# Side-chain swaps in a minibinder against an N-acetyltransferase

The target was a bacterial RimJ/RimL family N-acetyltransferase.

Target sequence: MIRLIQHTDAERIWSLVELNRKYLRKWLPWLDGNISINDTRKFITDSLTGYEQKTSMVHVIIDNQVCGICGFNSFNPSINAGFIGCWISEEYQGKGLVTEACRALEDIGFGPLGLNKIEIHVADGNIPSRKVAERLGYVETGSILDAEWLYDHYVDHVIYCKRNPANNKLHRTPANSAGATR

Starting binder: MRLRRKLSIIRRFLRREPIPRKELEEILESNGFNVWYNPFRRIMYAIDEEDPDILLIFNFDRDGFVVAEAYQYR

Backbone model:
């Protein structure tokens, strides 16, 4: 289950960050800058501001308790695209929770938000996250070399894309598609 | 304006002083780039709609200043 992030989530989210810091730091660039609950409170405030301004839509993942975060990290309104990002506590992995959360975000994105497409950008070495995108039926459409400065080195990102099913009933081969199919 | 000239302008601004994210966004948009930002990874993407072969990428620190830049041919 997912719901919009709330100010009252601050203590739980902070405890998850502290318990999972080494695990999350592997692929997330913000761990060294999140050193107190006040940093988590700022993150929540900024997320709610982004929601009001329609620049992001941040949710929490719930399995009896908040166990992670998922949402549209950003939008590109010029092409009507949304970009999903998620993280989950190490303890809660392997239960299909991220997959479920992403499906719920797709329903929101393709339904009420009317997005044309959704993208998931994954570090090329982040195999578990790549498998999530693949299980969800996202198509690998390209890569961005040196996409992210991750503490002390560059990582490449693989781009996974899903087009709104209401707008395109036929798909061509990934990344190298030509022609007029929608 | 050609991409090479636009890149030269942007790089000159980045070299002189640290530029806040919001100011860089304005410079890019005023030079014809389509820009979007991921605040959780602090990555800004920019494509020149007149020359879309190149994607510009900017990484930011937690204070909102550029720490790395890259580009890629698409």
């Amino acid at each position: 289950m997912i719901r919009l992030i709330q100010h009252t989530d601050a203590e739980r989210i902070w405890s998850l960050v502290e318990l999972n810091r080494k695990y999350l730091r592997k692929w997330l660039p913000w761990l060294d800058g999140n050193i107190s609950i006040n940093d988590t409170r700022k993150f929540i405030t900024d997320s709610l501001t982004g929601y009001e301004q329609k620049t992001s839509m941040v949710h929490v993942i719930i399995d009896n308790q908040v166990c992670g975060i998922c949402g549209f990290n950003s939008f590109n309104p010029s092409i009507n695209a949304g970009f999903i990002g998620c993280w989950i506590s190490e303890e809660y992995q392997g239960k299909g929770l991220v997959t479920e959360a992403c499906r719920a975000l797709e329903d929101i994105g393709f339904g009420p938000l009317g997005l044309n497409k959704i993208e998931i950008h994954v570090a090329d070495g982040n195999i578990p996250s790549r498998k999530v995108a693949e299980r969800l039926g996202y198509v690998e459409t390209g890569s961005i070399l040196d996409a992210e400065w991750l503490y002390d080195h560059y990582v490449d990102h693989v781009i996974y894309c899903k087009r709104n099913p209401a707008n395109n009933k036929l798909h061509r081969t990934p990344a190298n598609s030509a022609g007029a199919t929608r | 304006m050609r991409l090479r000239r636009k890149l030269s302008i942007i790089r000159r601004f980045l070299r002189r002083e640290p530029i806040p994210r919001k100011e860089l966004e304005e410079i890019l948009e005023s030079n014809g780039f389509n820009v979007w930002y991921n605040p959780f990874r602090r990555i800004m993407y920019a494509i020149d709609e007149e020359d879309p072969d190149i994607l510009l990428i900017f990484n930011f620190d937690r204070d909102g200043f550029v720490v790395a830049e890259a580009y890629q041919y698409r």

Nothing was tested at the bench: all structures and outcomes are computed predictions.

## Candidate 1

N31L changed a binder helix residue with no lasting target contact, and F40M a loop residue resting on the target's F43, V58 and N73. The predicted effect was positive, making this the running best. M40 retained F43 and N73, while binder N59 gained a hydrogen bond to the target's A147 backbone. Flexible methionine may have fitted more easily than a ring, though neither swap was tested alone.

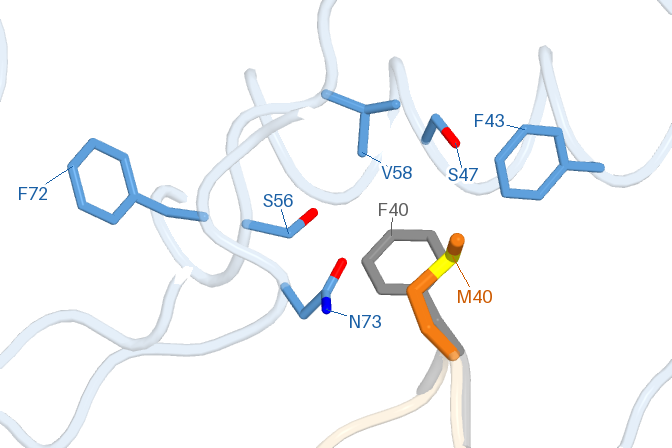
F40M near target F43, V58 and N73, with the old side chain gray, the new one orange and target residues blue. The close-ups each come from a single predicted structure, whose polar contacts are dashed; the text counts only contacts that most of the models share.

## Candidate 2

Y45M replaced a strand residue grazing target H121, I144 and H157, and R62W a loop arginine hydrogen-bonded to the target's G33 backbone. The pair ranked far lower, with no reliable binding pose. Tryptophan may have been too bulky, or the fold may have needed the tyrosine.

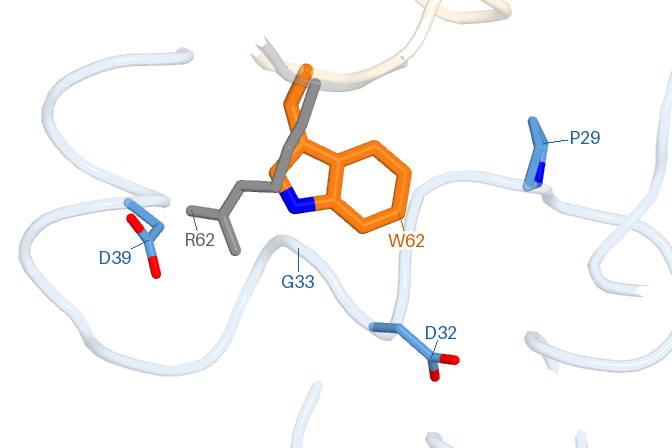
R62W near target P29, G33 and D39.

## Candidate 3

P39I altered a loop proline that only brushed target N73 and S74, and R74S the binder's last residue, which lacked stable contacts. The calculation strongly favored the pair, and both were kept. I39 lay against target D46 and N73 and formed a backbone-to-backbone hydrogen bond with N73. Neighboring M40 added contacts with target W30, V58 and C70. Unlike proline, isoleucine has a backbone NH to donate, which plausibly helped seat the loop.

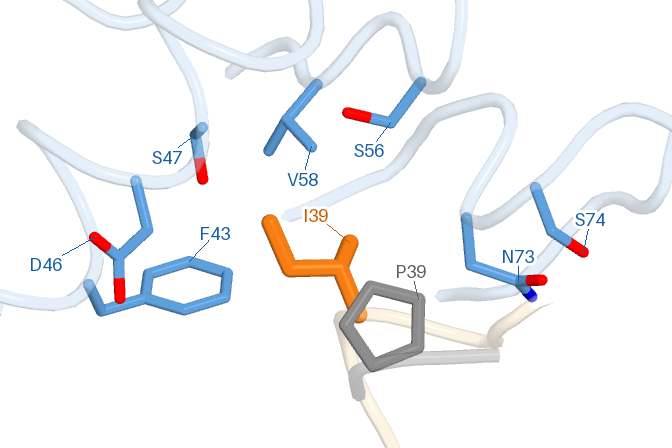
P39I near target F43, D46 and N73.

## Candidate 4

R42K, R62P, D63K and E69K came together. Binder R42 had grazed target W30, R62 had bonded to target G33 and D39, D63 had no regular partner, and E69's backbone had bonded to target Y154. The predicted effect was neutral, so the running best stayed. P62 touched G33 without arginine's bonds, while K69 formed a salt bridge with target D146. Gains and losses may have cancelled.

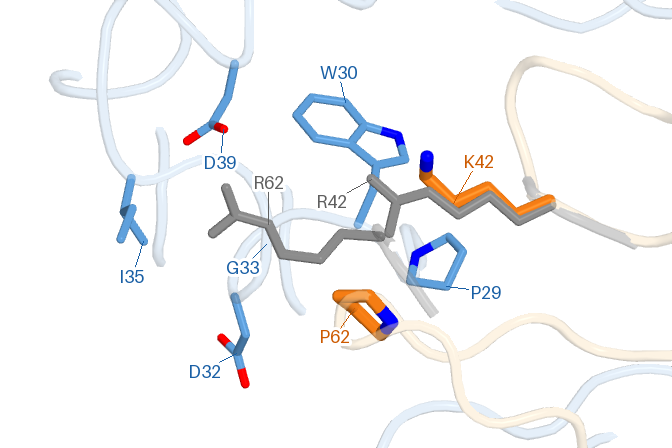
R62P and R42K near target W30, G33 and D39.

## Candidate 5

I43A shortened a strand residue lying against target E148, and A70S added a hydroxyl to one touching target D146. This was expected to reduce affinity. S70 bonded to D146's backbone, but A43 lost E148, as did binder N59. Isoleucine's bulk probably supported this patch.

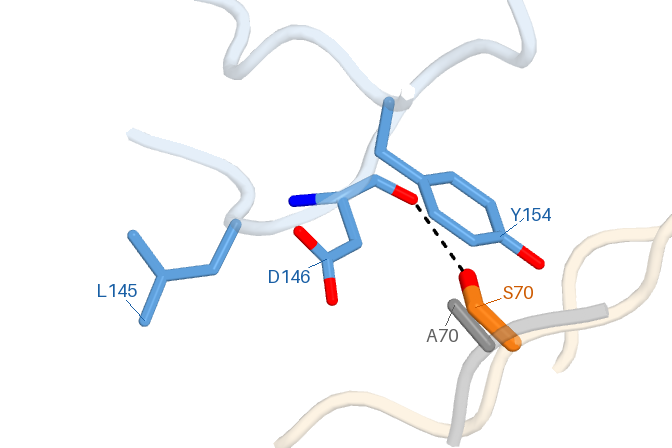
A70S near target L145, D146 and Y154.

## Candidate 6

The swaps were R41Q and N59Y. Binder loop residue R41 had touched target P29, bonded to the W27 backbone and formed a salt bridge with E148. Strand residue N59 had bonded to the target backbone at A147 and W149. The predicted effect was strongly negative, and the binder could not be placed with confidence. Glutamine lacks arginine's charge and tyrosine lacks asparagine's compact amide, so two polar anchors may have weakened together.

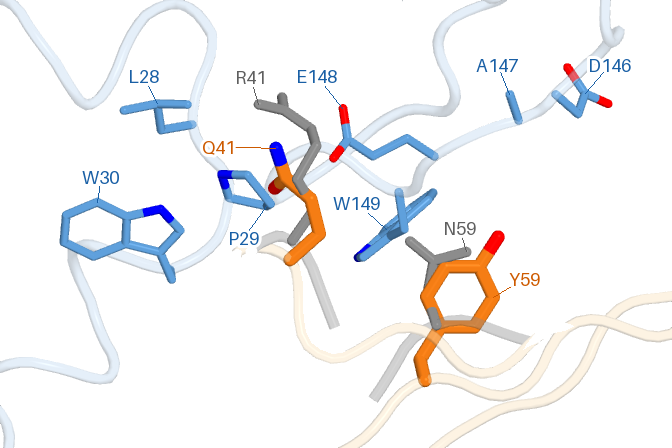
R41Q and N59Y near target P29, E148 and W149.

## Candidate 7

R41S removed the arginine spanning target W27, P29 and E148, while A70L enlarged the alanine beside target D146. The candidate was far inferior by the score and had no dependable pose. Serine presumably could not span that gap, although leucine might also have crowded D146.

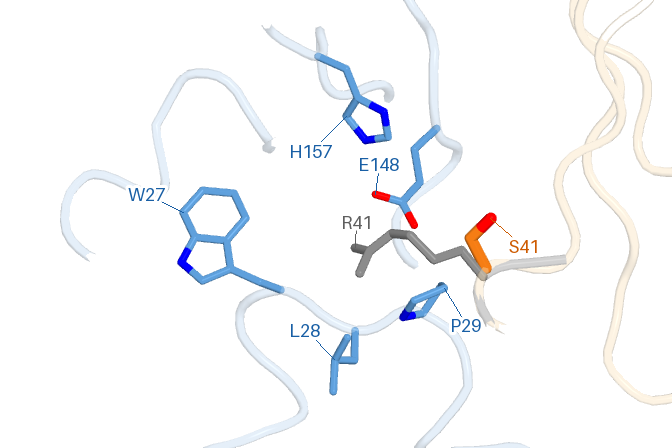
R41S, laid onto the earlier design's pose, near target W27, P29 and E148.

## Candidate 8

R41F and R62Y put aromatic rings in place of the arginines paired with target E148 and D39, respectively. The design ranked lower. F41 rested on target L28, P29 and E148, and Y62 on target W30 and G33, but both salt bridges vanished. Ring packing apparently made up only part of the loss.

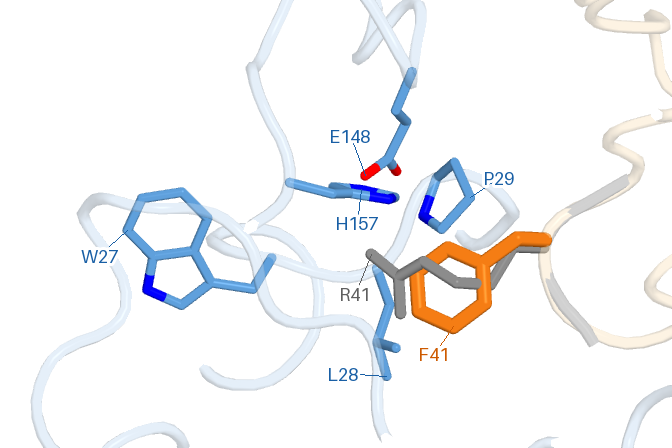
R41F near target L28, P29 and E148.

## Candidate 9

I39E changed the isoleucine against target D46 and N73, and E69L the strand residue whose backbone bonded to target Y154. The calculation heavily disfavored them and found no convincing pose. Repulsion between the new glutamate and D46 was a plausible cause, though E69L could have contributed.

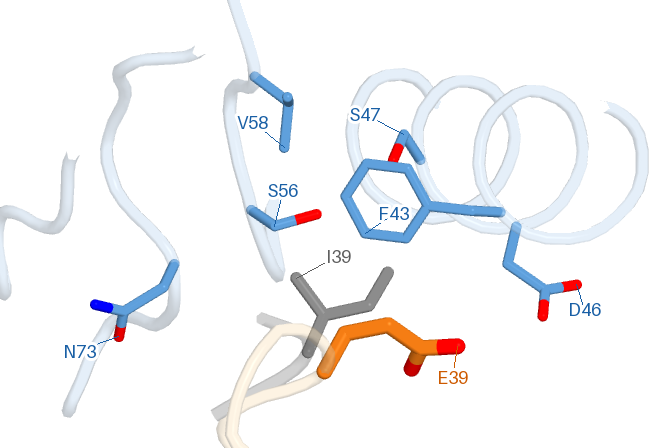
I39E, laid onto the earlier design's pose, near target D46 and N73.

## Candidate 10

R41T, at the partner of target E148, accompanied L55I, I57L and Q72E, at strand positions touching target I144. Affinity was expected to fall sharply. T41 merely skimmed target P29 and E148, and I55 lost I144, whereas L57 and E72 kept their contacts. Losing arginine's reach and charge seemed the likeliest cause.

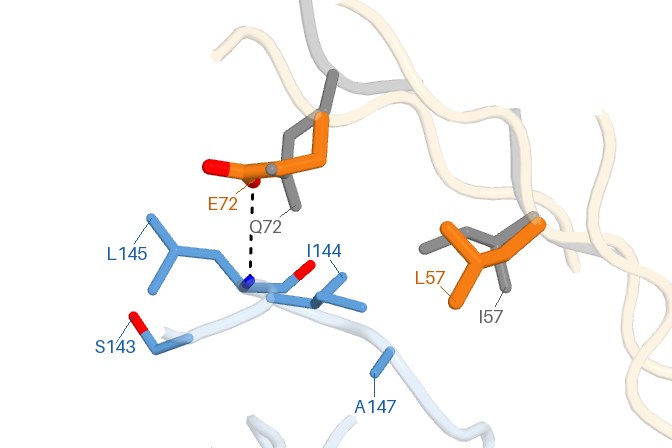
Q72E and I57L near target I144, L145 and A147.

## Candidate 11

This candidate combined R41M, Y45F, R62K and Q72R. The arginines had paired with target E148 and D39, Y45 had lightly touched target H121, I144 and H157, and Q72 had bonded to the target's L145 backbone. It ranked much lower. M41 lay on target L28 and P29, K62 on G33 and R72 on L145, all without their predecessors' polar bonds. Packing alone was apparently a poor substitute.

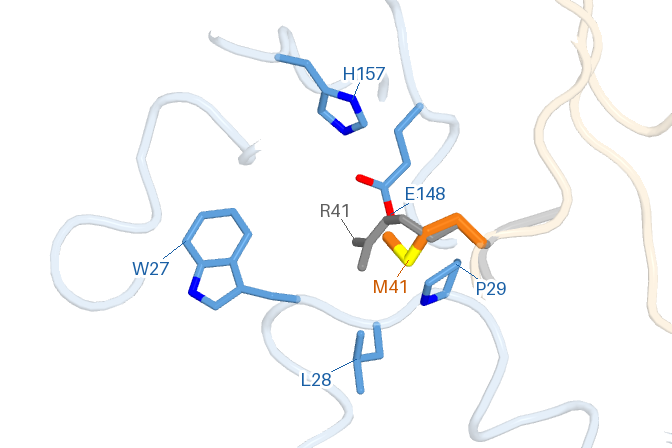
R41M near target L28, P29 and E148.

## Candidate 12

I39T and M40T altered the loop covering target D46, V58, C70 and N73. N59V and E69D altered strand residues bonded to the target, the former at A147 and W149, the latter at Y154. The predicted effect was severely negative, leaving no trustworthy pose. The threonines may have underfilled the surface, and valine's side chain cannot form hydrogen bonds.

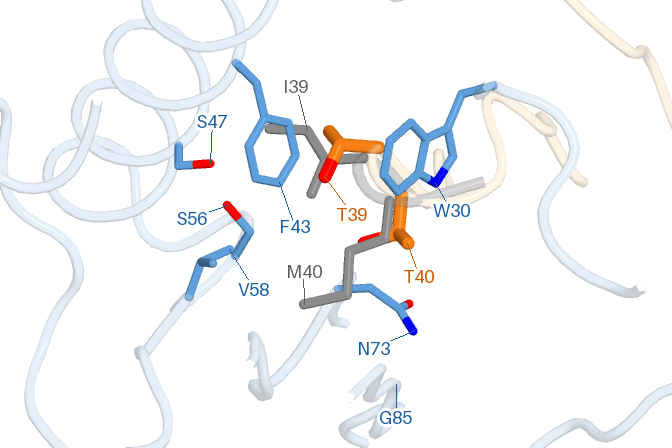
M40T and I39T, laid onto the earlier design's pose, near target F43, V58 and N73.

## Candidate 13

W36M and N38Q changed first-strand residues that together touched target N73, F75, N76 and F83. I43L and Q72I changed those against target E148 and I144, respectively. The set proved far inferior by the score. The binder shifted, M36 lost F83, and I72 lacked the bond to the target's L145 backbone. Tryptophan's broad ring may have helped position the binder, but the causes could not be separated.

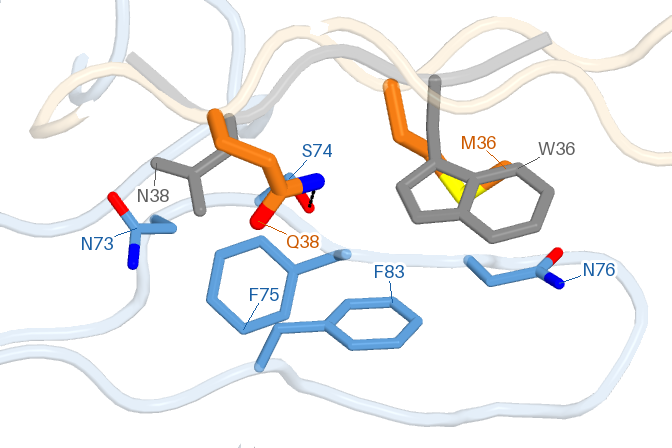
W36M and N38Q near target N73, F75 and F83.

## Candidate 14

E25Q and D53G changed helix and loop residues without persistent target contacts. Alongside them, R62P replaced the partner of target G33 and D39, and A70T the alanine on target D146. The combination was expected to enhance affinity and became the running best. T70 both touched D146 and bonded to its backbone, P62 stayed against G33, and binder E49 gained a hydrogen bond to target S78. Threonine's pairing of methyl and hydroxyl may have helped, as may a stiffer loop, but no swap was isolated.

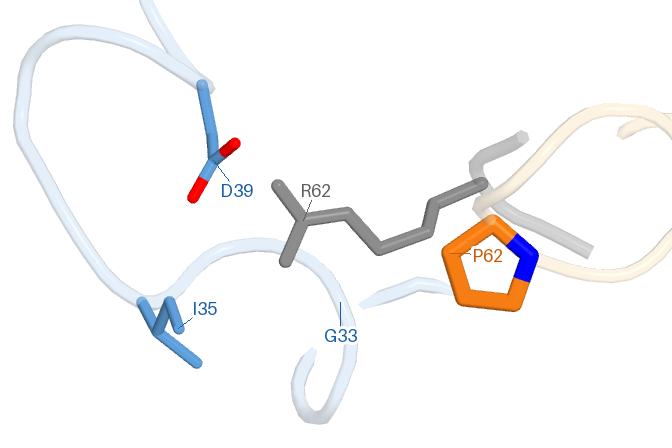
R62P near target G33, I35 and D39.

## Candidate 15

N34F and E49Y replaced residues hydrogen-bonded to target S78, M40Q the methionine on target V58 and C70, and R41E the partner of target E148. The calculation strongly disfavored this set, and the pose was uncertain. Placing a negative charge beside E148 probably hurt, perhaps compounded by lost bonds to S78.

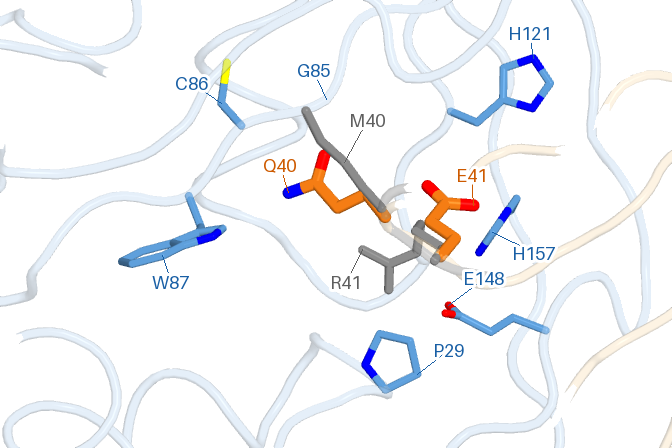
M40Q and R41E, laid onto the earlier design's pose, near target P29, G85 and E148.

## Candidate 16

R41S took away the positive charge at target E148, while N59K introduced one at the residue bonded to target A147 and W149. The result ranked far below the running best, without a credible pose. Lysine apparently could not stand in for the arginine, and may have sacrificed asparagine's bonds too.

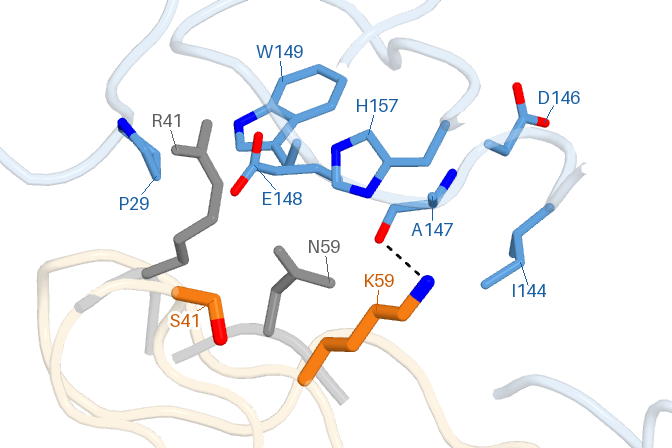
R41S and N59K near target A147, E148 and W149.

## Candidate 17

I43A and P62A put alanines at the positions touching target E148 and G33, respectively. The predicted effect was negative. A62 kept G33, but A43 lost E148, and binder R41 and N59 lost their bonds to target W27 and A147. As in candidate 5, this suggested that I43 braced its polar neighbors.

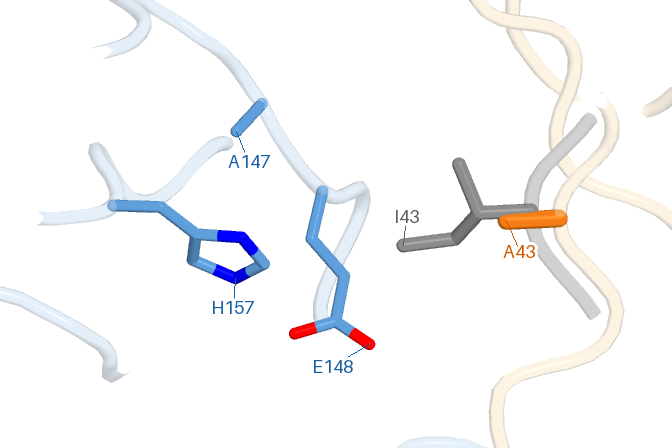
I43A near target A147, E148 and H157.

## Candidate 18

M40Q changed the residue on target V58 and C70, R41T and I43F two residues meeting target E148, and S74I the binder's free end. These swaps were expected to reduce affinity greatly, and no pose could be trusted. A polar amide on a largely nonpolar patch and the missing arginine were both plausible reasons.

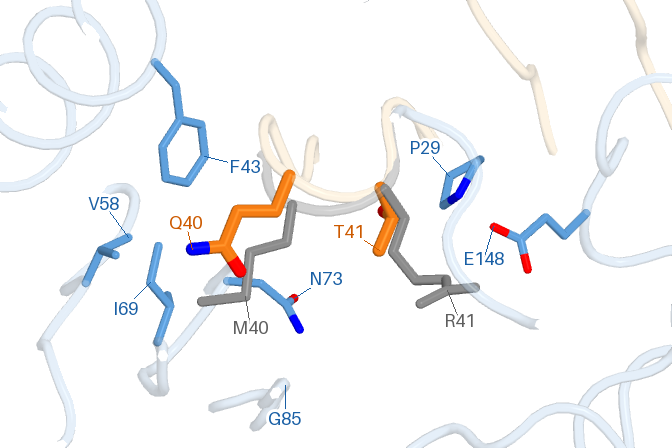
M40Q and R41T, laid onto the earlier design's pose, near target P29, V58 and E148.

## What the target wants from a binder

Candidate 14 was the overall best, ranking far above the start with a confidently predicted interface. It carried E25Q, N31L, P39I, F40M, D53G, R62P, A70T and R74S.

Final binder: MRLRRKLSIIRRFLRREPIPRKELQEILESLGFNVWYNIMRRIMYAIDEEDPGILLIFNFDPDGFVVAETYQYS

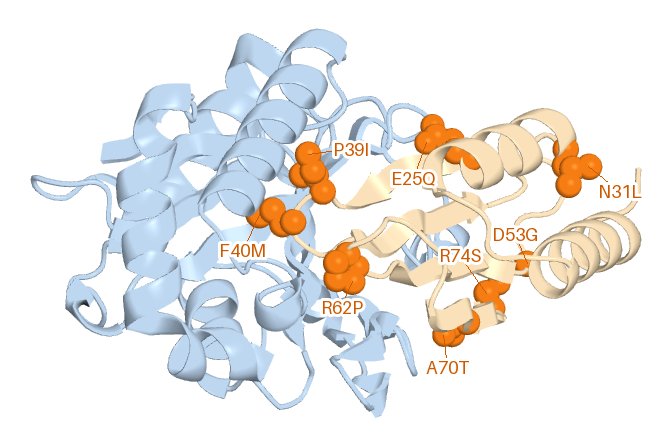
The final complex, with the target pale blue, the binder pale orange and side chains that differ from the start as orange spheres.

Because swaps always came in groups, the preferences of single positions remain inferences. The predictions favored a binder loop with isoleucine at 39, its backbone bonded to target N73, flexible nonpolar methionine at 40 against target V58 and C70, and arginine at 41 linking target W27 and E148. Every candidate that replaced R41 ranked lower.

On the binder's strands, they favored a broad aromatic at 36 against target F75 and F83, isoleucine's bulk at 43, and hydrogen-bonding side chains at N59, T70 and Q72 along the target backbone from S143 to W149. Binder position 62 did not need its charge and accepted proline.

The calculations argued against acidic residues at binder positions 39 and 41, polar residues at 40, alanine at 43, and trading the polar bonds of R41 or N59 for packing alone.